The starting design is a nanobody directed at a bacterial probable Fe(2+)-trafficking protein.

Target sequence: MANESCDPKPEPAQSEPVKPGTRMVKCVKLGKELPGLDRIPWQGELGKRVYESVSKDAWKLWLEYSKMIMNEYRLNPLDPNSQKIMGEQMEQFFFGEGAKLPEGYVPPKAKG

Starting nanobody: EVQLVESGGGLVKPGGSLRLSCAASGFSLGYYPMAWFRQAPGKEREFVSAIELFGITHYADSVKGRFTISRDNAKNSLYLQMNSLRAEDTAVYYCARSNEGQVDFSGEKISYWGQGTLVTVSS

Modelled complex:
Amino acid sequence: MANESCDPKPEPAQSEPVKPGTRMVKCVKLGKELPGLDRIPWQGELGKRVYESVSKDAWKLWLEYSKMIMNEYRLNPLDPNSQKIMGEQMEQFFFGEGAKLPEGYVPPKAKG
Amino acid sequence: EVQLVESGGGLVKPGGSLRLSCAASGFSLGYYPMAWFRQAPGKEREFVSAIELFGITHYADSVKGRFTISRDNAKNSLYLQMNSLRAEDTAVYYCARSNEGQVDFSGEKISYWGQGTLVTVSS
């Protein structure tokens, strides 16, 4: 039950300061409590689920991944079939098997 | 490198319409959250509208129902259709690109701004 509390660090002195009053979520992708998104980022139940359980940092990882997917498969983000594919990829990315990243993961800066 | 160039501002009577354009260069605008902000004389810059990566749009309450944000990825351009204009819509309008995962409506985390285009709504 209390796995995330086995050695919680004090307020984030080593990372970017969190502004007082920021909504925090237990981020399913990064495995720790982090600032959540400002708004629901997608339609339907998936959007609500992401809003409740995905941090801003994890959302940025998804956006980088989604750019690679859209570019490789030449998806048009305005096309309904492309949007359906991206929704399925998003659900897999955050909630699918093996989705959780190791703690302390820092996304690579350069992809190209 | 990255440039945002607004156009389409001008003088218009109350109740009129204008369409603002923002030509992006140096990047594909369809991969970034984009927004319009405005600054009236003597006031802080304020949020007008945003379009997120996958097409979800947001509007300030003062412009809902009158303004429509859109983009054309083939032309690498962002638009703001402004209808039923009022004197309080007079401002310099700025195109903005966010490098964050969502547009920050305060503007503090906006990464790139255009130079602005002036809209004057006057009798």

The nanobody lies across a loop and neighbouring helices of the target. Its CDR2 sets F54 against target W42, M70 and M86, while Y31 in CDR1 rests on target K67 and M70. In CDR3, Q102 hydrogen bonds to the target backbone at D38 and R39, and E100 forms a salt bridge with target K60. Binder E52, H58, V103 and F105 also gather around target R39.

Residues are numbered sequentially along each chain, without an antibody numbering scheme. All structures and outcomes here are computed predictions, and none comes from an experiment.

## Position 30

What does mutating G to M at position 30, in CDR1, do? It is predicted to boost binding. Glycine has no lasting contact with the target, whereas methionine reaches target P77. A flexible nonpolar chain probably suits the proline ring, adding hydrophobic contact where there was none. This design becomes the parent sequence, on which further mutations are made.

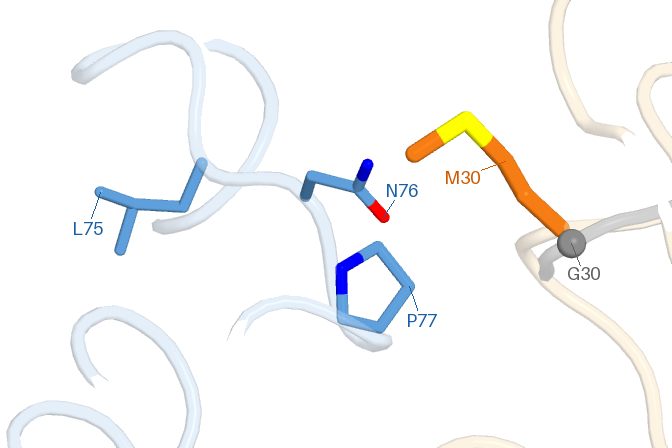
G to M at position 30, with the old residue in gray, the new side chain in orange and target L75, N76 and P77 in blue. Dashes in these pictures mark polar contacts in a single prediction; some don't hold up in repeat predictions, and the text doesn't count them.

## Positions 54 and 58

How does CDR2 respond to F to Y at position 54 together with H to E at position 58? The pair is predicted to boost binding. Y54 retains the contacts with target W42, P77, Q83 and M86, reaches W59, W62, L63 and M90 as well, and hydrogen bonds to W62. Binder E58 lies against target R39 as histidine does, but adds a salt bridge.

Better filling of an aromatic pocket and better charge pairing could both contribute, and this design cannot separate them. Both mutations join the parent sequence.

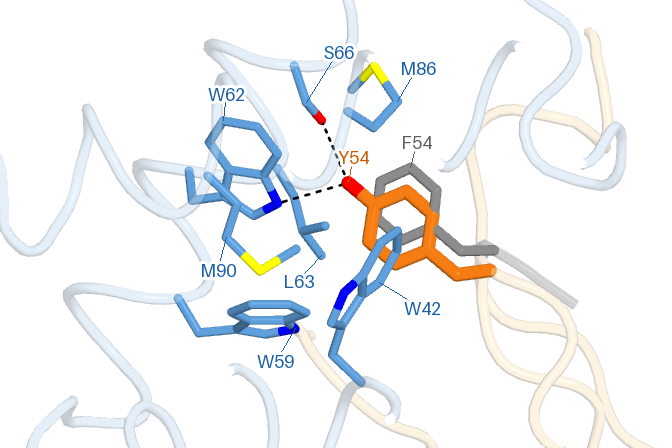
F to Y at position 54, among target W42, W59, W62, L63, S66, M86 and M90.

## Positions 100 and 103

What if CDR3 takes E to Y at position 100 and V to Y at position 103? Predicted binding diminishes sharply. Y100 lies against target K60, L63 and E64, and Y103 against target R39. However, the salt bridge to K60 disappears, as does the backbone hydrogen bond from binder G101 to target W59. The added packing seems a poor exchange for those polar links, and the parent sequence stays.

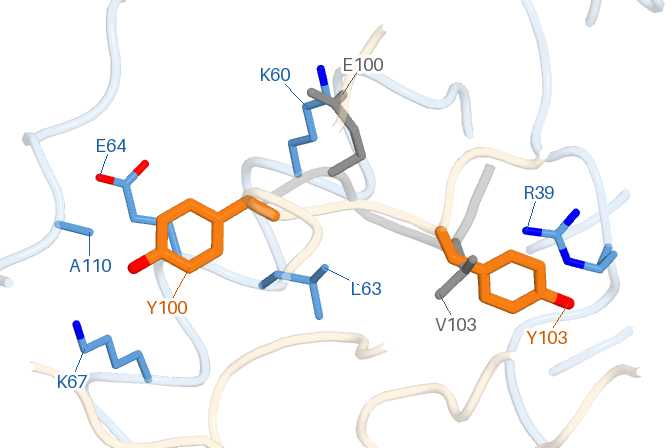
E to Y at position 100 and V to Y at position 103, with target R39, K60, L63 and E64.

## Position 103

How does V to Q at position 103 fare alone? This mutation is predicted to diminish binding greatly. Glutamine makes more contact than valine, touching target L37, D38 and R39 and bonding to the backbone there.

Its binder neighbours pay for this: Q102 leaves target L37, G101 loses its bond to target W59, and E100 switches from target K60 to K67, near the like charge of E64. Valine may matter for preserving the arrangement of CDR3, and it is retained.

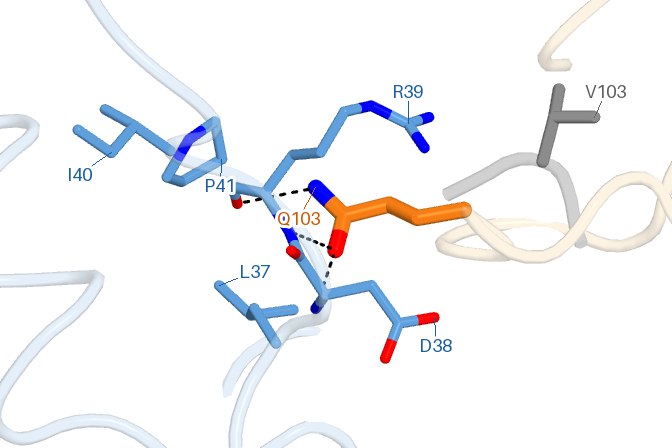
V to Q at position 103, beside the target stretch from L37 to P41.

## Position 99

Does N to D at position 99, in CDR3, make a difference? Predicted binding is essentially unchanged. Either side chain only grazes target K60, so the new negative charge is probably too poorly placed to pair with it. The parent sequence keeps N99.

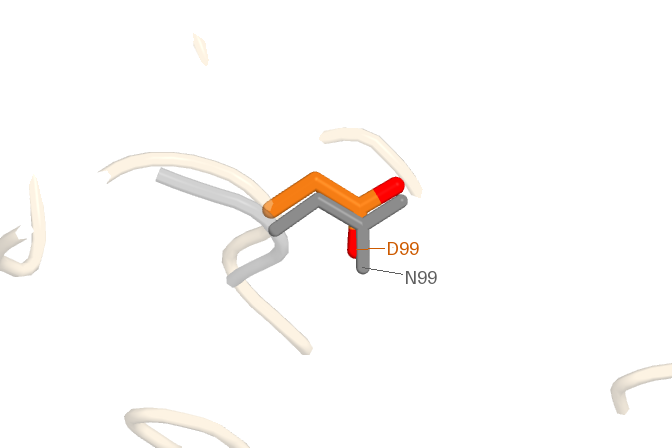
N to D at position 99, with no target residue near enough to be drawn.

## Positions 55 and 58

What follows from G to S at position 55 with E to D at position 58? Together, these CDR2 mutations are predicted to diminish binding. Serine, like glycine, hardly meets target L78. Aspartate preserves the salt bridge to target R39 but no longer lies against that residue.

Nearby, binder L53 shifts from target P77 to L63, and binder Y54 loses target P77 and Q83. Either the shorter acid or the loss of glycine's flexibility could be displacing CDR2. Neither mutation is kept.

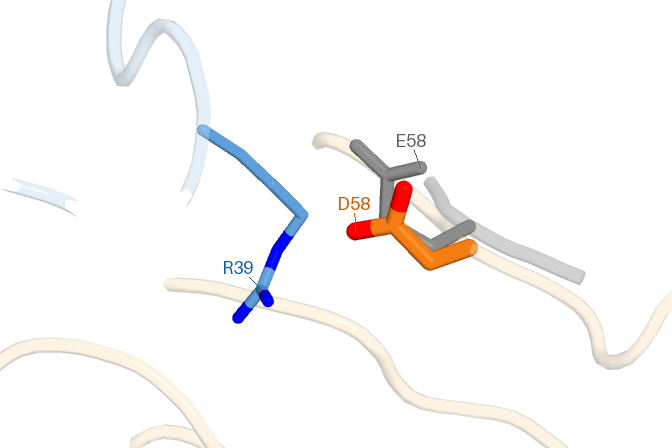
E to D at position 58, next to target R39.

## Position 102

What is the effect of Q to Y at position 102, in CDR3? The design is predicted to bind far more weakly and is set aside. Tyrosine touches target L37 and D38 but lacks glutamine's hydrogen bonds to the backbone of D38 and R39. An exposed loop backbone offers polar partners, which a flexible amide can apparently reach and a rigid ring cannot.

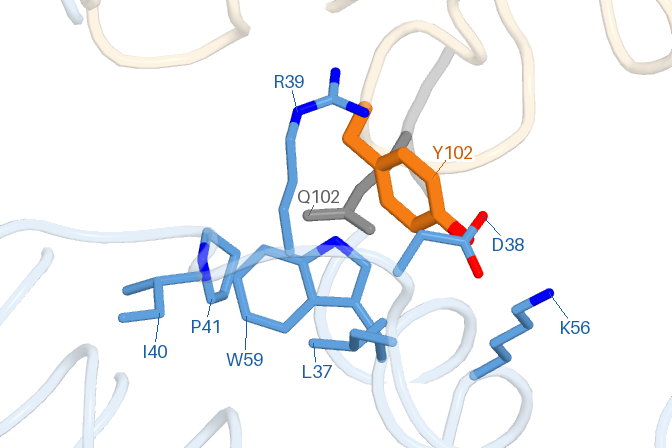
Q to Y at position 102, with target L37, D38, R39 and their neighbours.

## Positions 54 and 105

What happens with Y to F at position 54 and F to E at position 105? The combination is predicted to diminish binding. In CDR3, E105 gains a salt bridge with target R39. In CDR2, F54 picks up target M70 but loses the hydrogen bond to W62 and the contacts with W59, L63 and M90. Binder L53 also leaves target P77.

The looser pocket fit may outweigh another acid beside an arginine already paired with binder E52 and E58. The parent sequence is unchanged.

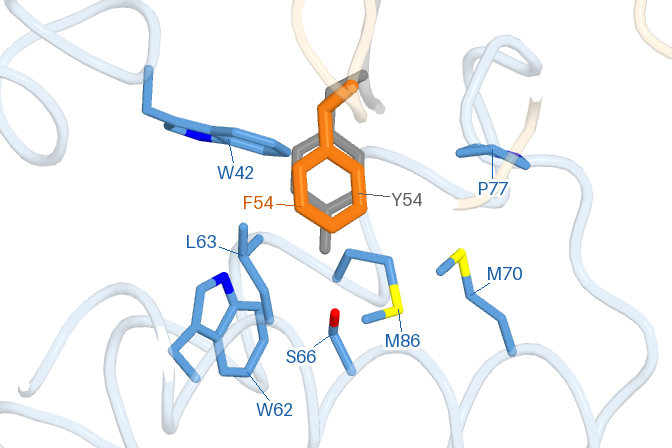
Y to F at position 54, surrounded by target W42, W62, L63, M70, P77 and M86.

## Positions 58 and 102

How does a design with E to Q at position 58 and Q to L at position 102 compare? Its predicted binding falls steeply. Neutral Q58 still touches target R39, without the salt bridge. L102 meets target L37, R39 and P41, but its side chain cannot hydrogen bond to their backbone.

Binder I56 also loses target P41, and framework N73 loses its bond to target N76. As with tyrosine at 102, nonpolar contact seems unable to replace the amide, though the lost charge may share the blame. Both mutations are dropped.

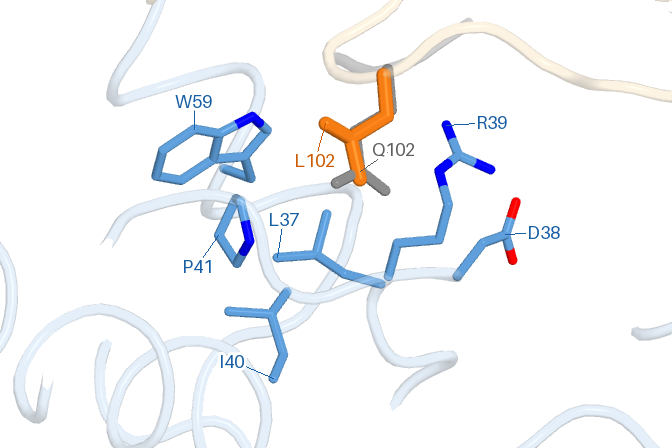
Q to L at position 102, alongside target L37, D38, R39 and P41.

## Position 30 again

What comes of M to F at position 30? It is predicted to diminish binding. Phenylalanine still rests on target P77, but binder L53 loses that proline, and the hydrogen bond from binder N73 to target N76 goes. The stiff ring may fit this target loop less easily than methionine, which remains in the parent sequence.

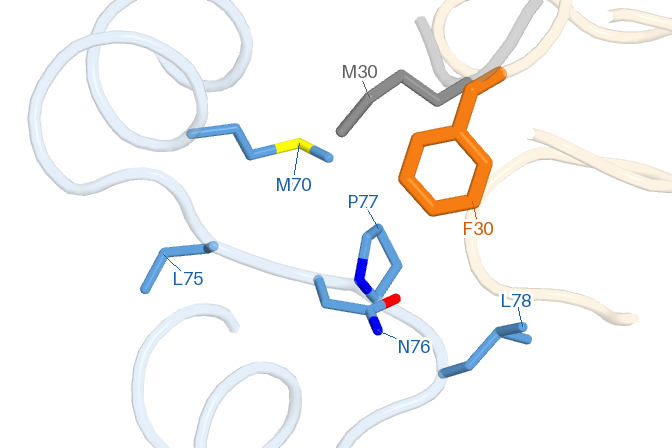
M to F at position 30, near target M70, L75, N76, P77 and L78.

## Position 101

How does CDR3 take G to F at position 101? Binding is predicted to diminish markedly. The ring touches target L37, K56, W59, K60 and L63, yet the backbone hydrogen bond to W59 is lost, along with the salt bridge from binder E100 to K60. Glycine probably lets the loop approach the target helix more closely than a bulky residue allows, and it stays.

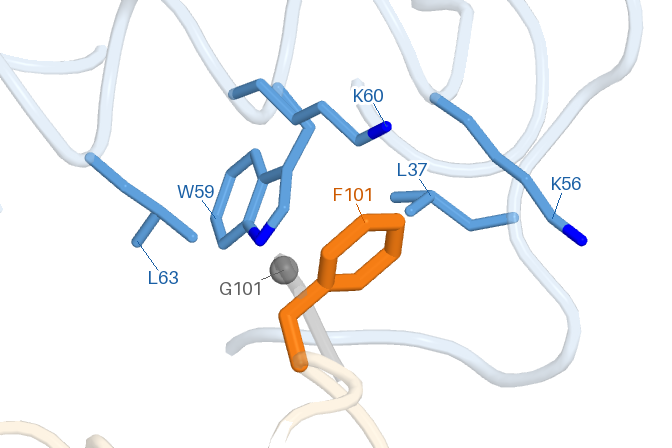
G to F at position 101, facing target L37, K56, W59, K60 and L63.

## Position 31

Where does Y to S at position 31, in CDR1, lead? Predicted binding is diminished. Tyrosine covers target K67 and M70, whereas serine only brushes K67. Binder M30 and L53 also lose target P77, with L53 moving to target L63, and binder Y54 loses its backbone bond to target Q83. The ring may help seat both CDR1 and CDR2, and the parent sequence retains it.

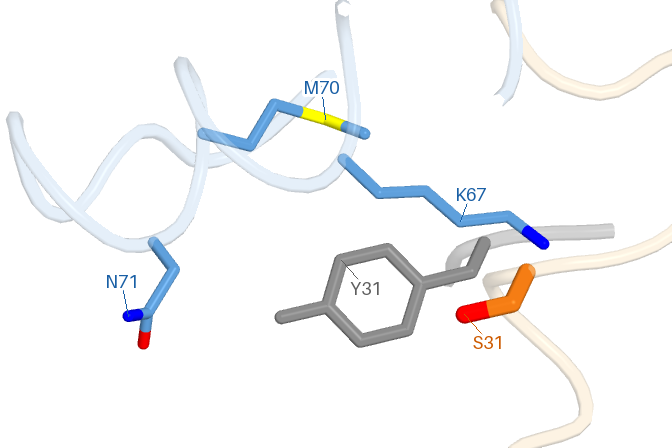
Y to S at position 31, with target K67, M70 and N71.

## Positions 53 and 54

What about L to H at position 53 combined with Y to K at position 54? These mutations are predicted to diminish binding severely and are discarded. In the parent sequence, L53 touches target P77 and Y54 fills the pocket lined by target W42, W59 and W62. The new design cannot be placed reliably, so its contacts offer no explanation. Burying a charged lysine among nonpolar residues is one plausible cost.

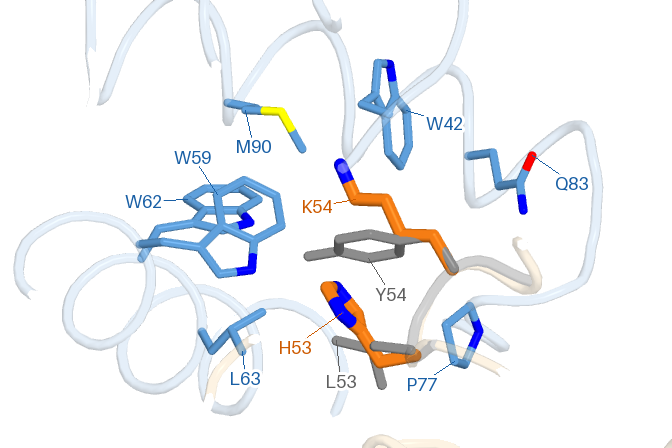
L to H at position 53 and Y to K at position 54, overlaid on the parent's pose near target W42, W59, W62, L63 and P77.

## Position 53

What does L to V at position 53 do by itself? The mutation is predicted to boost binding. Leucine touches target P77 in the parent sequence, and in several other designs it gains target L63 only while losing P77. Valine touches both at once, suggesting that its compact, branched shape fits better between helix and loop. V53 enters the parent sequence.

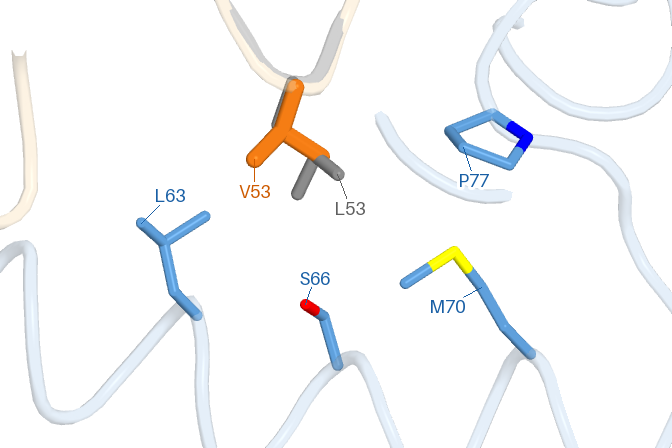
L to V at position 53, amid target L63, S66, M70 and P77.

## Position 101 again

How does G to I at position 101 fare in this parent sequence? It is predicted to diminish binding. Isoleucine meets target K56, W59, K60 and L63 but, like phenylalanine, forfeits the backbone bond to W59 and the salt bridge from binder E100. Binder V53 also loses target L63, and binder I56 loses target P41. Added bulk again appears to disturb the fit, and glycine is kept.

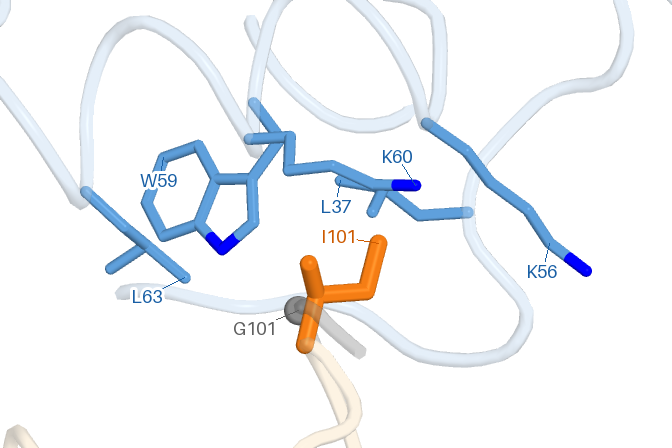
G to I at position 101, opposite target L37, K56, W59, K60 and L63.

## Positions 32 and 101

What results from Y to L at position 32 plus G to Y at position 101? A large loss of binding is predicted. In CDR1, leucine cannot make tyrosine's hydrogen bond to target K67 and finds no stable contact.

Y101 touches target K60 and L63 and bonds to E64, but the backbone link to W59 vanishes. So do the salt bridge from binder E100 and the contact of binder V53 with target L63. This resembles the other replacements of G101, although position 32 may contribute. Neither mutation carries forward.

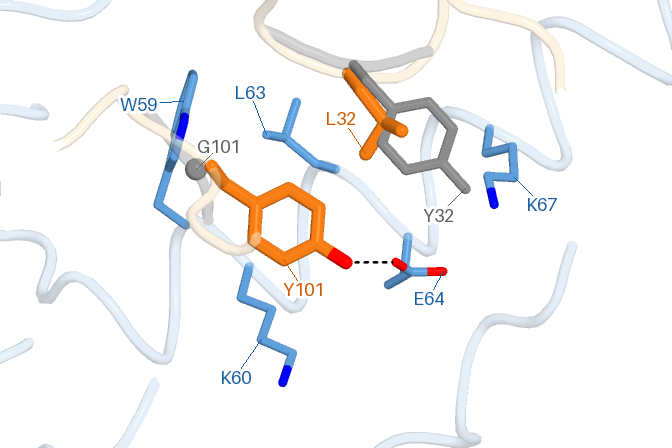
Y to L at position 32 and G to Y at position 101, with target W59, K60, L63, E64 and K67.

## Positions 100 and 101

What do E to W at position 100 and G to E at position 101 do together? They are predicted to diminish binding greatly. W100 gives up the salt bridge to target K60 and has no steady partner. E101 touches target K56, W59 and K60, but forms neither a salt bridge nor glycine's backbone bond. Binder V53 loses target L63 too. An acid apparently needs precise placement to benefit from these lysines, and the parent sequence stands.

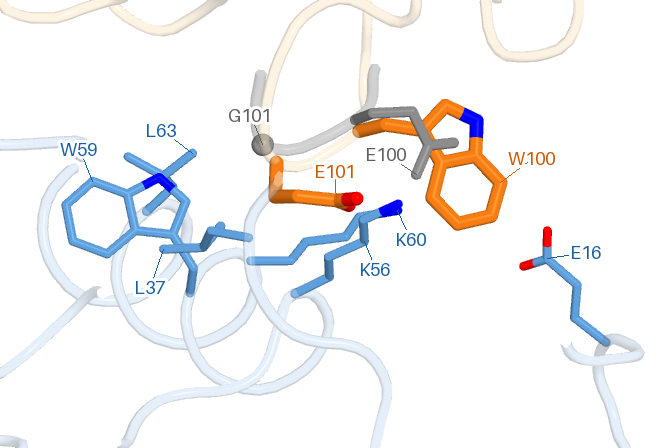
E to W at position 100 and G to E at position 101, near target K56, W59, K60 and L63.

## Positions 54 and 105 again

What if Y to F at position 54 comes with F to S at position 105? Predicted binding holds about level, and the mutations are not adopted. F54 loses the hydrogen bonds that tyrosine now makes to target W62 and S66, but preserves the pocket packing and the backbone bond to Q83. S105 lets go of target R39.

This suggests that filling the pocket matters more than the hydroxyl, and that the ring at 105 is dispensable here. The earlier design pairing F54 with E105 differs at both 53 and 105, so its poorer result cannot be assigned to one position.

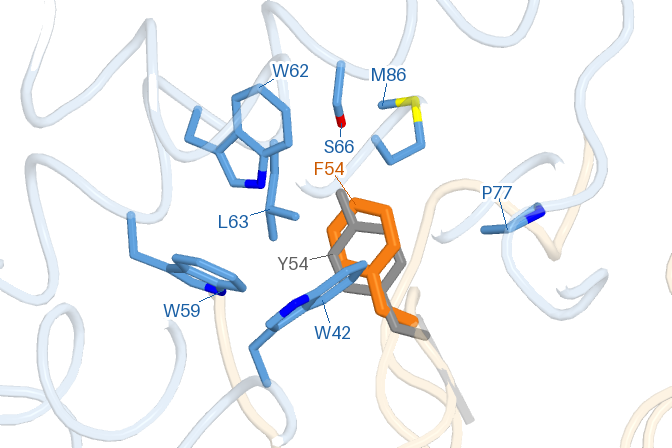
Y to F at position 54, among target W42, W59, W62, L63, S66, P77 and M86.

## What the target asks of a binder

The best design of the series carries M30, V53, Y54 and E58, and is predicted to bind far better than the starting nanobody.

Its sequence is: EVQLVESGGGLVKPGGSLRLSCAASGFSLMYYPMAWFRQAPGKEREFVSAIEVYGITEYADSVKGRFTISRDNAKNSLYLQMNSLRAEDTAVYYCARSNEGQVDFSGEKISYWGQGTLVTVSS

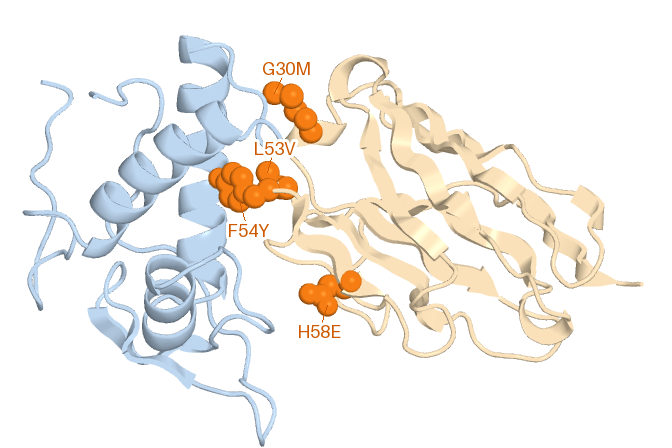
The whole final complex, with the target in pale blue, the binder in pale orange and the side chains that differ from the start as orange spheres.

The predictions favor an aromatic residue at binder position 54 that fills the pocket around target W42, W59 and W62. Tyrosine does this, and phenylalanine can in some settings. Around it, they favor compact valine at 53 touching target L63 and P77, flexible methionine at 30 on the same proline, and tyrosine at 31 over target K67 and M70.

On the polar side, the favored binder pairs E52 and E58 with target R39, pairs E100 with target K60, and offers the amide of Q102 to the target's loop backbone. Glycine at 101 and valine at 103 appear to keep CDR3 positioned for these bonds.

The predictions argue against bulk at 101, loss of the amide at 102 and, less certainly, a charge in the aromatic pocket. Against this target, extra contact tends to diminish predicted binding when it displaces a well-placed hydrogen bond or salt bridge.